# A nanobody against a head-tail adaptor protein

The target was a head-tail adaptor protein from Sulfuricurvum sp., possibly a single domain of it. The site combined several strands with neighbouring loops and a short helical stretch.

Target sequence: MRHKIEFVTIGEIRGAMGGVSEGETHFDDARAEIKPISGGERFMSNQLFAEATSQIRCRFVAGITRKHKIKFGTRTFDILDVQNKEEKSVELFIVAKEIL

Starting nanobody (VHH, 120 residues): QVQLQESGGGLVQAGGSLRLSCAASGSTDNIIAMGWYRQAPGKQRELVAHSYSYESIEYADSVKGRFTISRDNAKNTVYLQMNSLKPEDTAVYYCNAIDLTRDGTLFDYWGQGTQVTVSS

In silico complex, binder last:
Amino acid sequence: MRHKIEFVTIGEIRGAMGGVSEGETHFDDARAEIKPISGGERFMSNQLFAEATSQIRCRFVAGITRKHKIKFGTRTFDILDVQNKEEKSVELFIVAKEIL
Amino acid sequence: QVQLQESGGGLVQAGGSLRLSCAASGSTDNIIAMGWYRQAPGKQRELVAHSYSYESIEYADSVKGRFTISRDNAKNTVYLQMNSLKPEDTAVYYCNAIDLTRDGTLFDYWGQGTQVTVSS
Repeated sequence: MRHKIEFVTIGEIRGAMGGVSEGETHFDDARAEIKPISGGERFMSNQLFAEATSQIRCRFVAGITRKHKIKFGTRTFDILDVQNKEEKSVELFIVAKEIL
Repeated sequence: QVQLQESGGGLVQAGGSLRLSCAASGSTDNIIAMGWYRQAPGKQRELVAHSYSYESIEYADSVKGRFTISRDNAKNTVYLQMNSLKPEDTAVYYCNAIDLTRDGTLFDYWGQGTQVTVSS
């Protein structure tokens, strides 16, 4: 089942009072399939993927990197890895970690 | 259901070069990363280099600038170019593949290893 997700960039936002904070800027939207990942604790050899919680598949969206985050309703995901399936620019496969 | 076959190991003089290859066969459609580890006698297996995606490559500090990992996804093959070899690079080198199944399960696969011996 596909859900609407939002890709955002994270950047520094300066408040009206001169304070500095982290903010989100819209990058693009997609309809995505989101599935949980299991077995992450078994990856003694690969620390990056040991933290993975979710796999996300969507249409190709140009320019998506690990600098983006994914929003799904109130849920936020860090992108750990982005793959362009078979370099065909048809579908993205994303390994992600949900931020709680 | 993924088999990994290393090749290219051997005996080489210090300062020399070797190129390791590892080909994945079997159910390879879900391999998401490939890399190299090594284990010297009496030591723990350690990361050498890992290729996750084309902007995500990791090297051990001890090999940076001397070793280069590359990957041919069409052939499901990962390579390790090892230059300026030192005796302390002597080890069994293991290929590793990370598979993420359609149902969301992560698996590690390992090759049998190939010996690299660097003589002074």

Residues are numbered sequentially along each chain, without an antibody numbering scheme. All structures and outcomes here were computed, and none came from an experiment. Each design was made from, and compared with, the best one so far, called the parent.

## The CDR2 and CDR3 contacts

The S53E, L106A variant was predicted to bind worse than the parent. In CDR2, S53 had hydrogen-bonded to target D81, which a glutamate might repel. In CDR3, L106 had rested against target I37 and F43, which alanine may be too short to reach. No reliable pose emerged to test either idea.

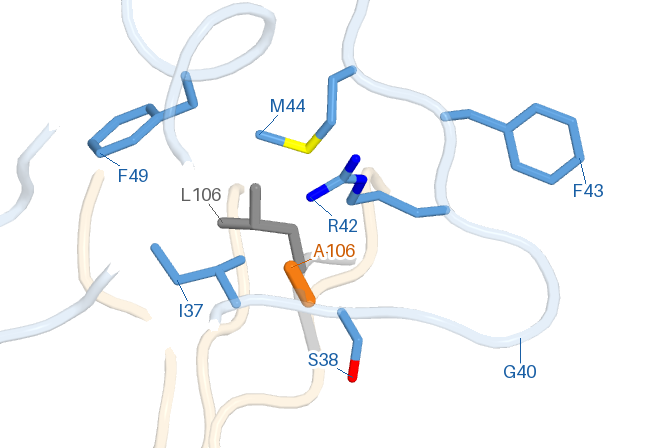
L106A near target I37, S38 and F43, with the old side chain gray, the new one orange and target residues blue. In every panel, a dashed line is a polar contact in that particular model; a bond that most other predictions lack is treated as absent in the text.

Modelled binding deteriorated sharply after Y52V, R102L and D108R. Binder Y52 had covered target L48 and F49 and hydrogen-bonded to N46, D108 had bonded to target S45, and the R102 backbone to target Q55. The variant could not be placed confidently, but shortening Y52 and reversing the charge at 108 were plausible costs.

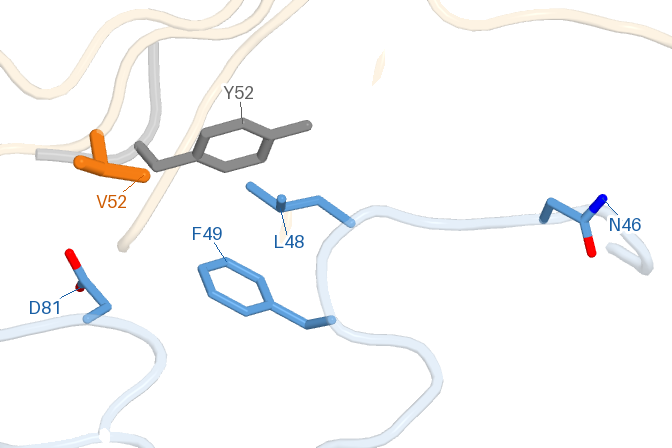
Y52V near target N46, L48, F49 and D81.

S53D, I98E and L106P were expected to lower affinity greatly. Again the pose was uncertain. Binder I98 had lain against target F43 and F49, a poor setting for a charge. Proline lacks the backbone NH that L106 could offer target S38, and D53 risked repelling target D81.

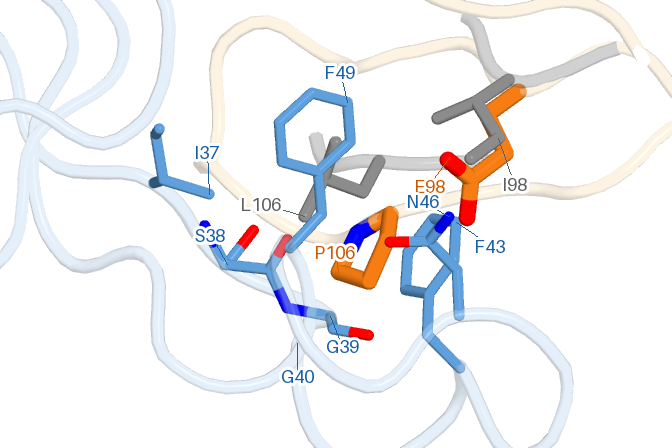
I98E and L106P, laid onto the earlier design's pose, near target I37, S38, F43 and F49.

## The tip and flanks of CDR3

According to the prediction, the G104A, T105R variant bound better than the parent. Alanine kept glycine's backbone bond to target S38 and added contact with K35, I37 and Q55, while position 105 only grazed S38 before and after. The added methyl group was the likelier cause, apparently outweighing lost hydrogen bonds from binder R102 and D108. Both changes were carried forward.

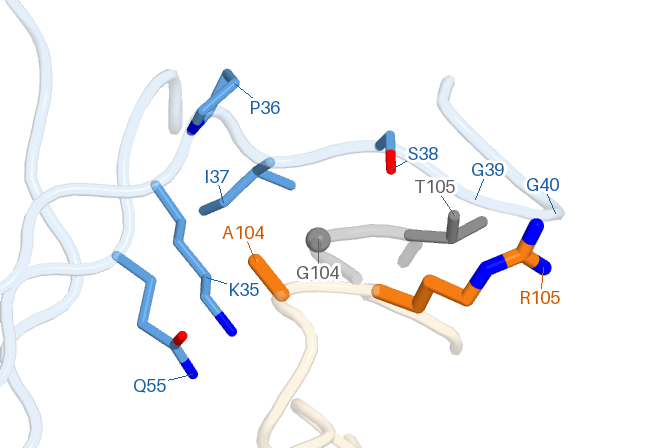
G104A and T105R near target K35, I37, S38 and Q55.

Predicted binding fell steeply after I98R, D103P and L106F, and no dependable pose was found. Arginine put a charge where binder I98 had met target F49. Phenylalanine may have been too bulky for L106's place beside target I37, and proline may have bent the loop at 103, which had hardly engaged the target.

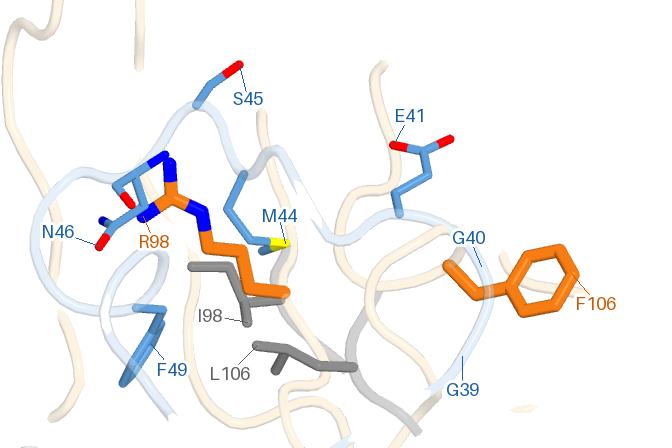
L106F and I98R, laid onto the earlier design's pose, near target M44, N46 and F49.

## The surface around target R66 and F49

I32L, A33V, Y54D and L100I were expected to raise affinity. In CDR2, Y54 had simply leaned on target V82. D54 formed a salt bridge with target R66 and hydrogen bonds involving R66, D81 and V82, despite lying near D81's like charge. In CDR1, V33 reached target L48 and F49, while L32 gave up F49 and a backbone bond to Q83. In CDR3, I100 traded target I37 for V95. The polar network looked important, though no change was isolated. This design became the parent.

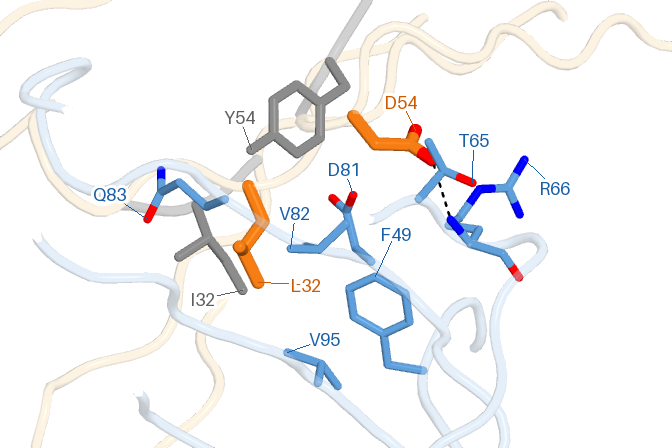
Y54D and I32L near target F49, R66, D81, V82 and Q83.

The Y52F, D54S variant was modelled as a weaker binder than the parent. Without the hydroxyl, binder F52 still met target L48 and F49 but no longer R66. S54 hydrogen-bonded to target D81 but lost the salt bridge. Both changes loosened the hold on R66, which may explain the decline.

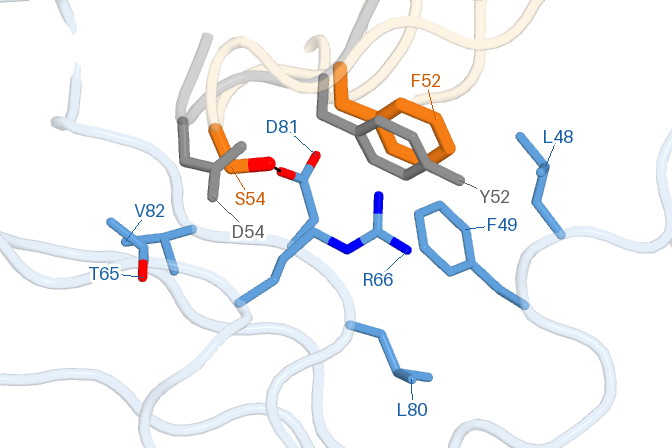
Y52F and D54S near target L48, F49, R66 and D81.

## The base of CDR3 and its neighbours

Computed binding deteriorated markedly after V33R, D103Q, L106I and D108W. Binder R33 exchanged nonpolar contact with target L48 and F49 for hydrogen bonds, and I106 kept target I37 but lost M44 and F49. W108 could not reproduce aspartate's bonds to the backbone of target S45 and N46. Position 103 remained peripheral. The combined loss of contact around F49 was a likely cost.

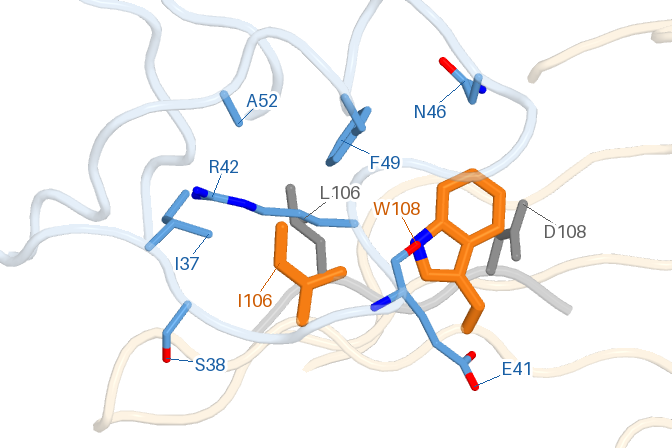
L106I and D108W near target I37, N46 and F49.

Y52K, N96R, I98V and D108N were expected to reduce affinity substantially. Binder K52 merely brushed target L48, where tyrosine had spanned L48, F49, R66 and D81. R96 lost asparagine's hydrogen bond to target N46. V98 and N108 contacted target F43 instead of their former partners, so even these conservative changes accompanied a loss of grip on the M44–F49 stretch.

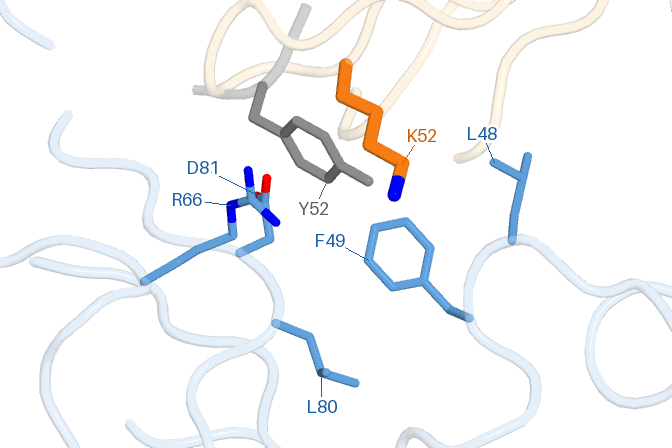
Y52K near target L48, F49, R66 and D81.

## The loops over the target's strands

The D29F, D54Y, I57T variant was predicted to bind far worse than the parent. In CDR1, F29 lost aspartate's contacts with target K85 and E86. Binder Y54 left target R66 for V82, Q83 and N84, and the pose shifted. Position 57 made no lasting contact with either side chain. Losing the R66 network offered one explanation.

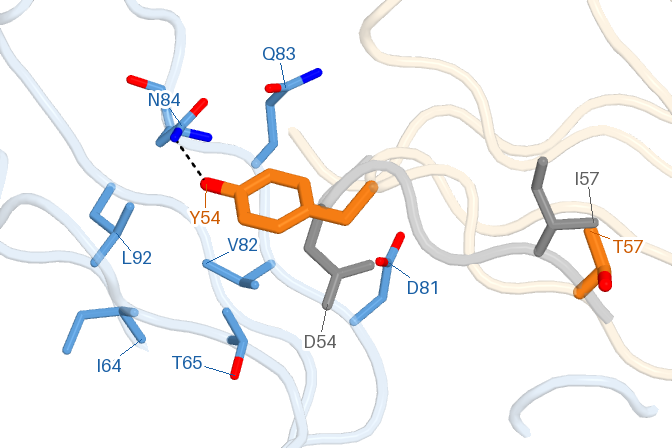
D54Y and I57T near target T65, D81, V82 and N84.

Modelled binding dropped heavily after I98H, I100Q, A104L and D108L. Binder L104 touched more of the target, including E33, R57 and F93, and Q100 gained hydrogen bonds, but the pose moved. H98 lost target M44, and L108 lost the bonds to the S45 and N46 backbone. The new contacts apparently could not compensate.

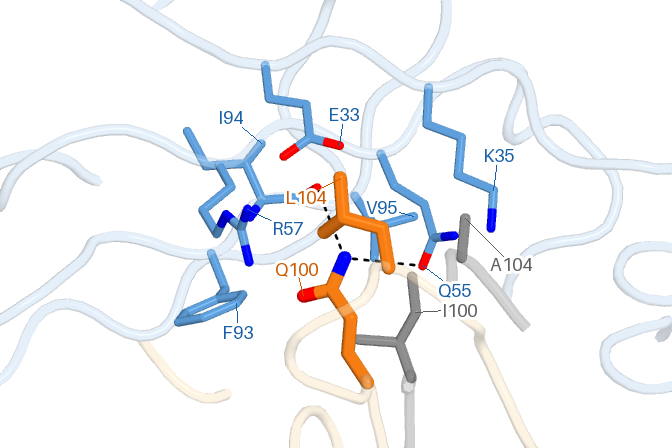
A104L and I100Q near target K35, Q55, R57 and F93.

I100L, D103M, L106M and F107W were expected to weaken binding considerably. Binder M106 left target I37 and formed backbone bonds with E41 and F43, while M103 and W107 added little. L100, T101 and A104 all lost their hold on target Q55. CDR3 seemed to have rearranged, so even hydrophobic swaps were not necessarily harmless.

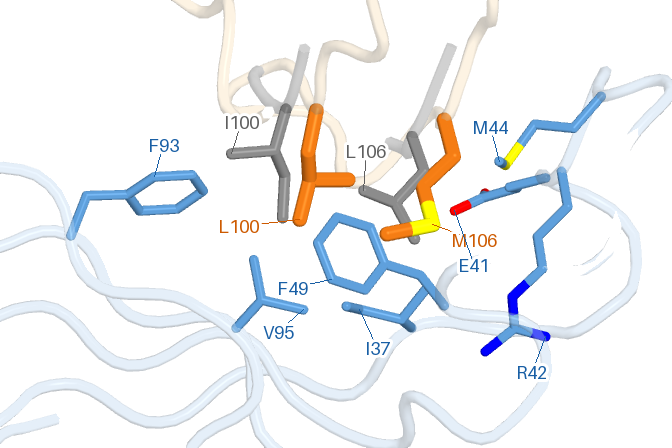
L106M and I100L near target I37, E41, F49, F93 and V95.

## The edges of the site

According to the prediction, the D29F, D54Y, D103G variant bound worse than the parent. Binder F29 kept a backbone bond to target K85 and reached F93, and G103 gave up only faint contacts. Y54 scarcely reached target V82 and lost the whole polar network, making it the likeliest cause.

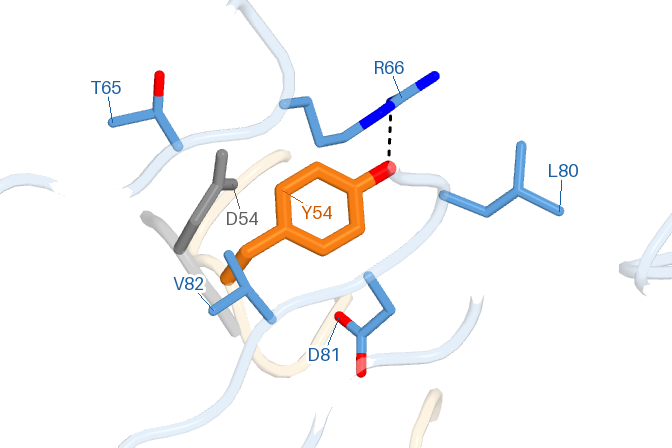
D54Y near target T65, R66, D81 and V82.

Predicted binding deteriorated greatly after D29F, D54Y and E55G. Binder F29 only skimmed target K85 and E86, and Y54 again abandoned R66, this time for V82 and N84. Position 55 had no stable contact before or after, although glycine may have loosened CDR2.

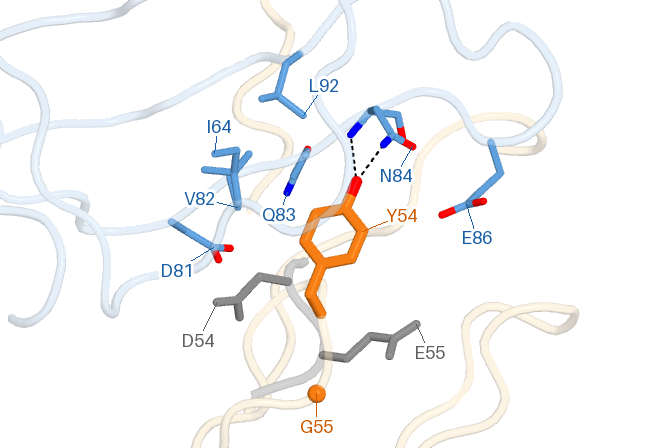
D54Y and E55G near target D81, V82 and N84.

H50V, I98W, L106S and D108S were expected to lower affinity. Binder V50 retained histidine's contact with target L48, and W98 still reached F49. However, S106 lost its target contacts, S108 lost the bonds to the S45 and N46 backbone, and the pose shifted. The serines were probably too short to replace those anchors.

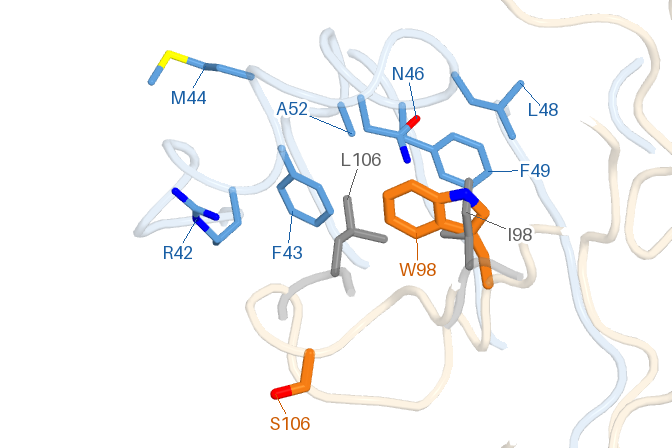
I98W and L106S near target F43, M44, N46 and F49.

The T28I, D29F, F107Y variant was predicted to bind better than the parent, and its changes were kept. Position 28 stayed clear of the target, F29 only grazed target K85, and position 107 remained marginal, so direct contacts explained little. Removing D29's charge near target E86 may have helped, as may new hydrogen bonds from binder V33 to target D81 and Y37 to target S45. Since D29F was tolerated here, D54Y became the stronger suspect in the earlier designs that paired them.

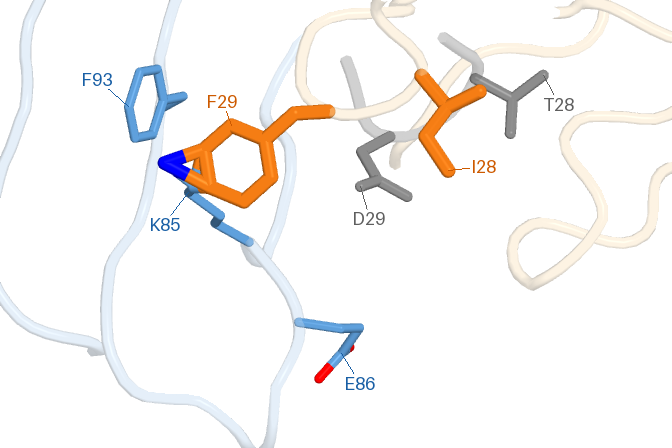
D29F and T28I near target K85, E86 and F93.

## The whole interface

The best design carried T28I, D29F, I32L, A33V, Y54D, L100I, G104A, T105R and F107Y. It was predicted to bind far better than the starting nanobody, with moderate confidence in the modelled interface.

Its sequence: QVQLQESGGGLVQAGGSLRLSCAASGSIFNILVMGWYRQAPGKQRELVAHSYSDESIEYADSVKGRFTISRDNAKNTVYLQMNSLKPEDTAVYYCNAIDITRDARLYDYWGQGTQVTVSS

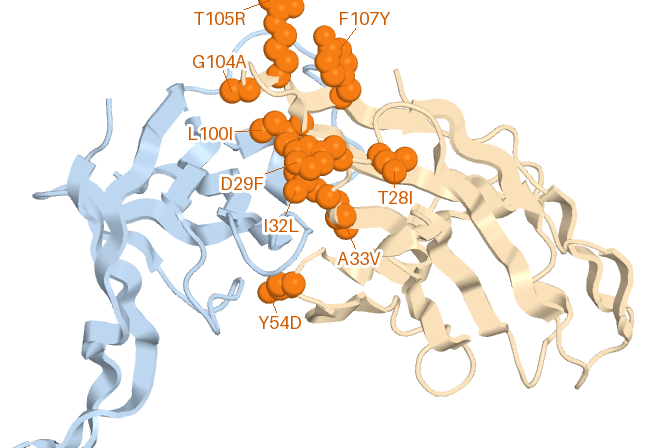
The whole final complex, with the target pale blue, the binder pale orange and side chains that differ from the start as orange spheres.

Because changes always came in groups, preferences at single positions remained inferences. The predictions favored a nonpolar cover for target I37, M44 and F49, supplied by binder V33, I98 and L106 together with the ring of Y52. They favored a small side chain at binder 104, with alanine fitting beside target K35, I37 and Q55, and isoleucine at 100 against Q55 and V95.

Around this core, the predictions favored short polar side chains: binder S53 and D54 along target R66, D81 and V82, and D108 at target S45. D54 still hydrogen-bonded to the R66 backbone in the best design, although the salt bridge was no longer seen. The features to avoid, by the same predictions, were charges at binder 33 and 98, an acid at 53, bulk at 54 or 104, and replacement of Y52, I98, L106 or D108.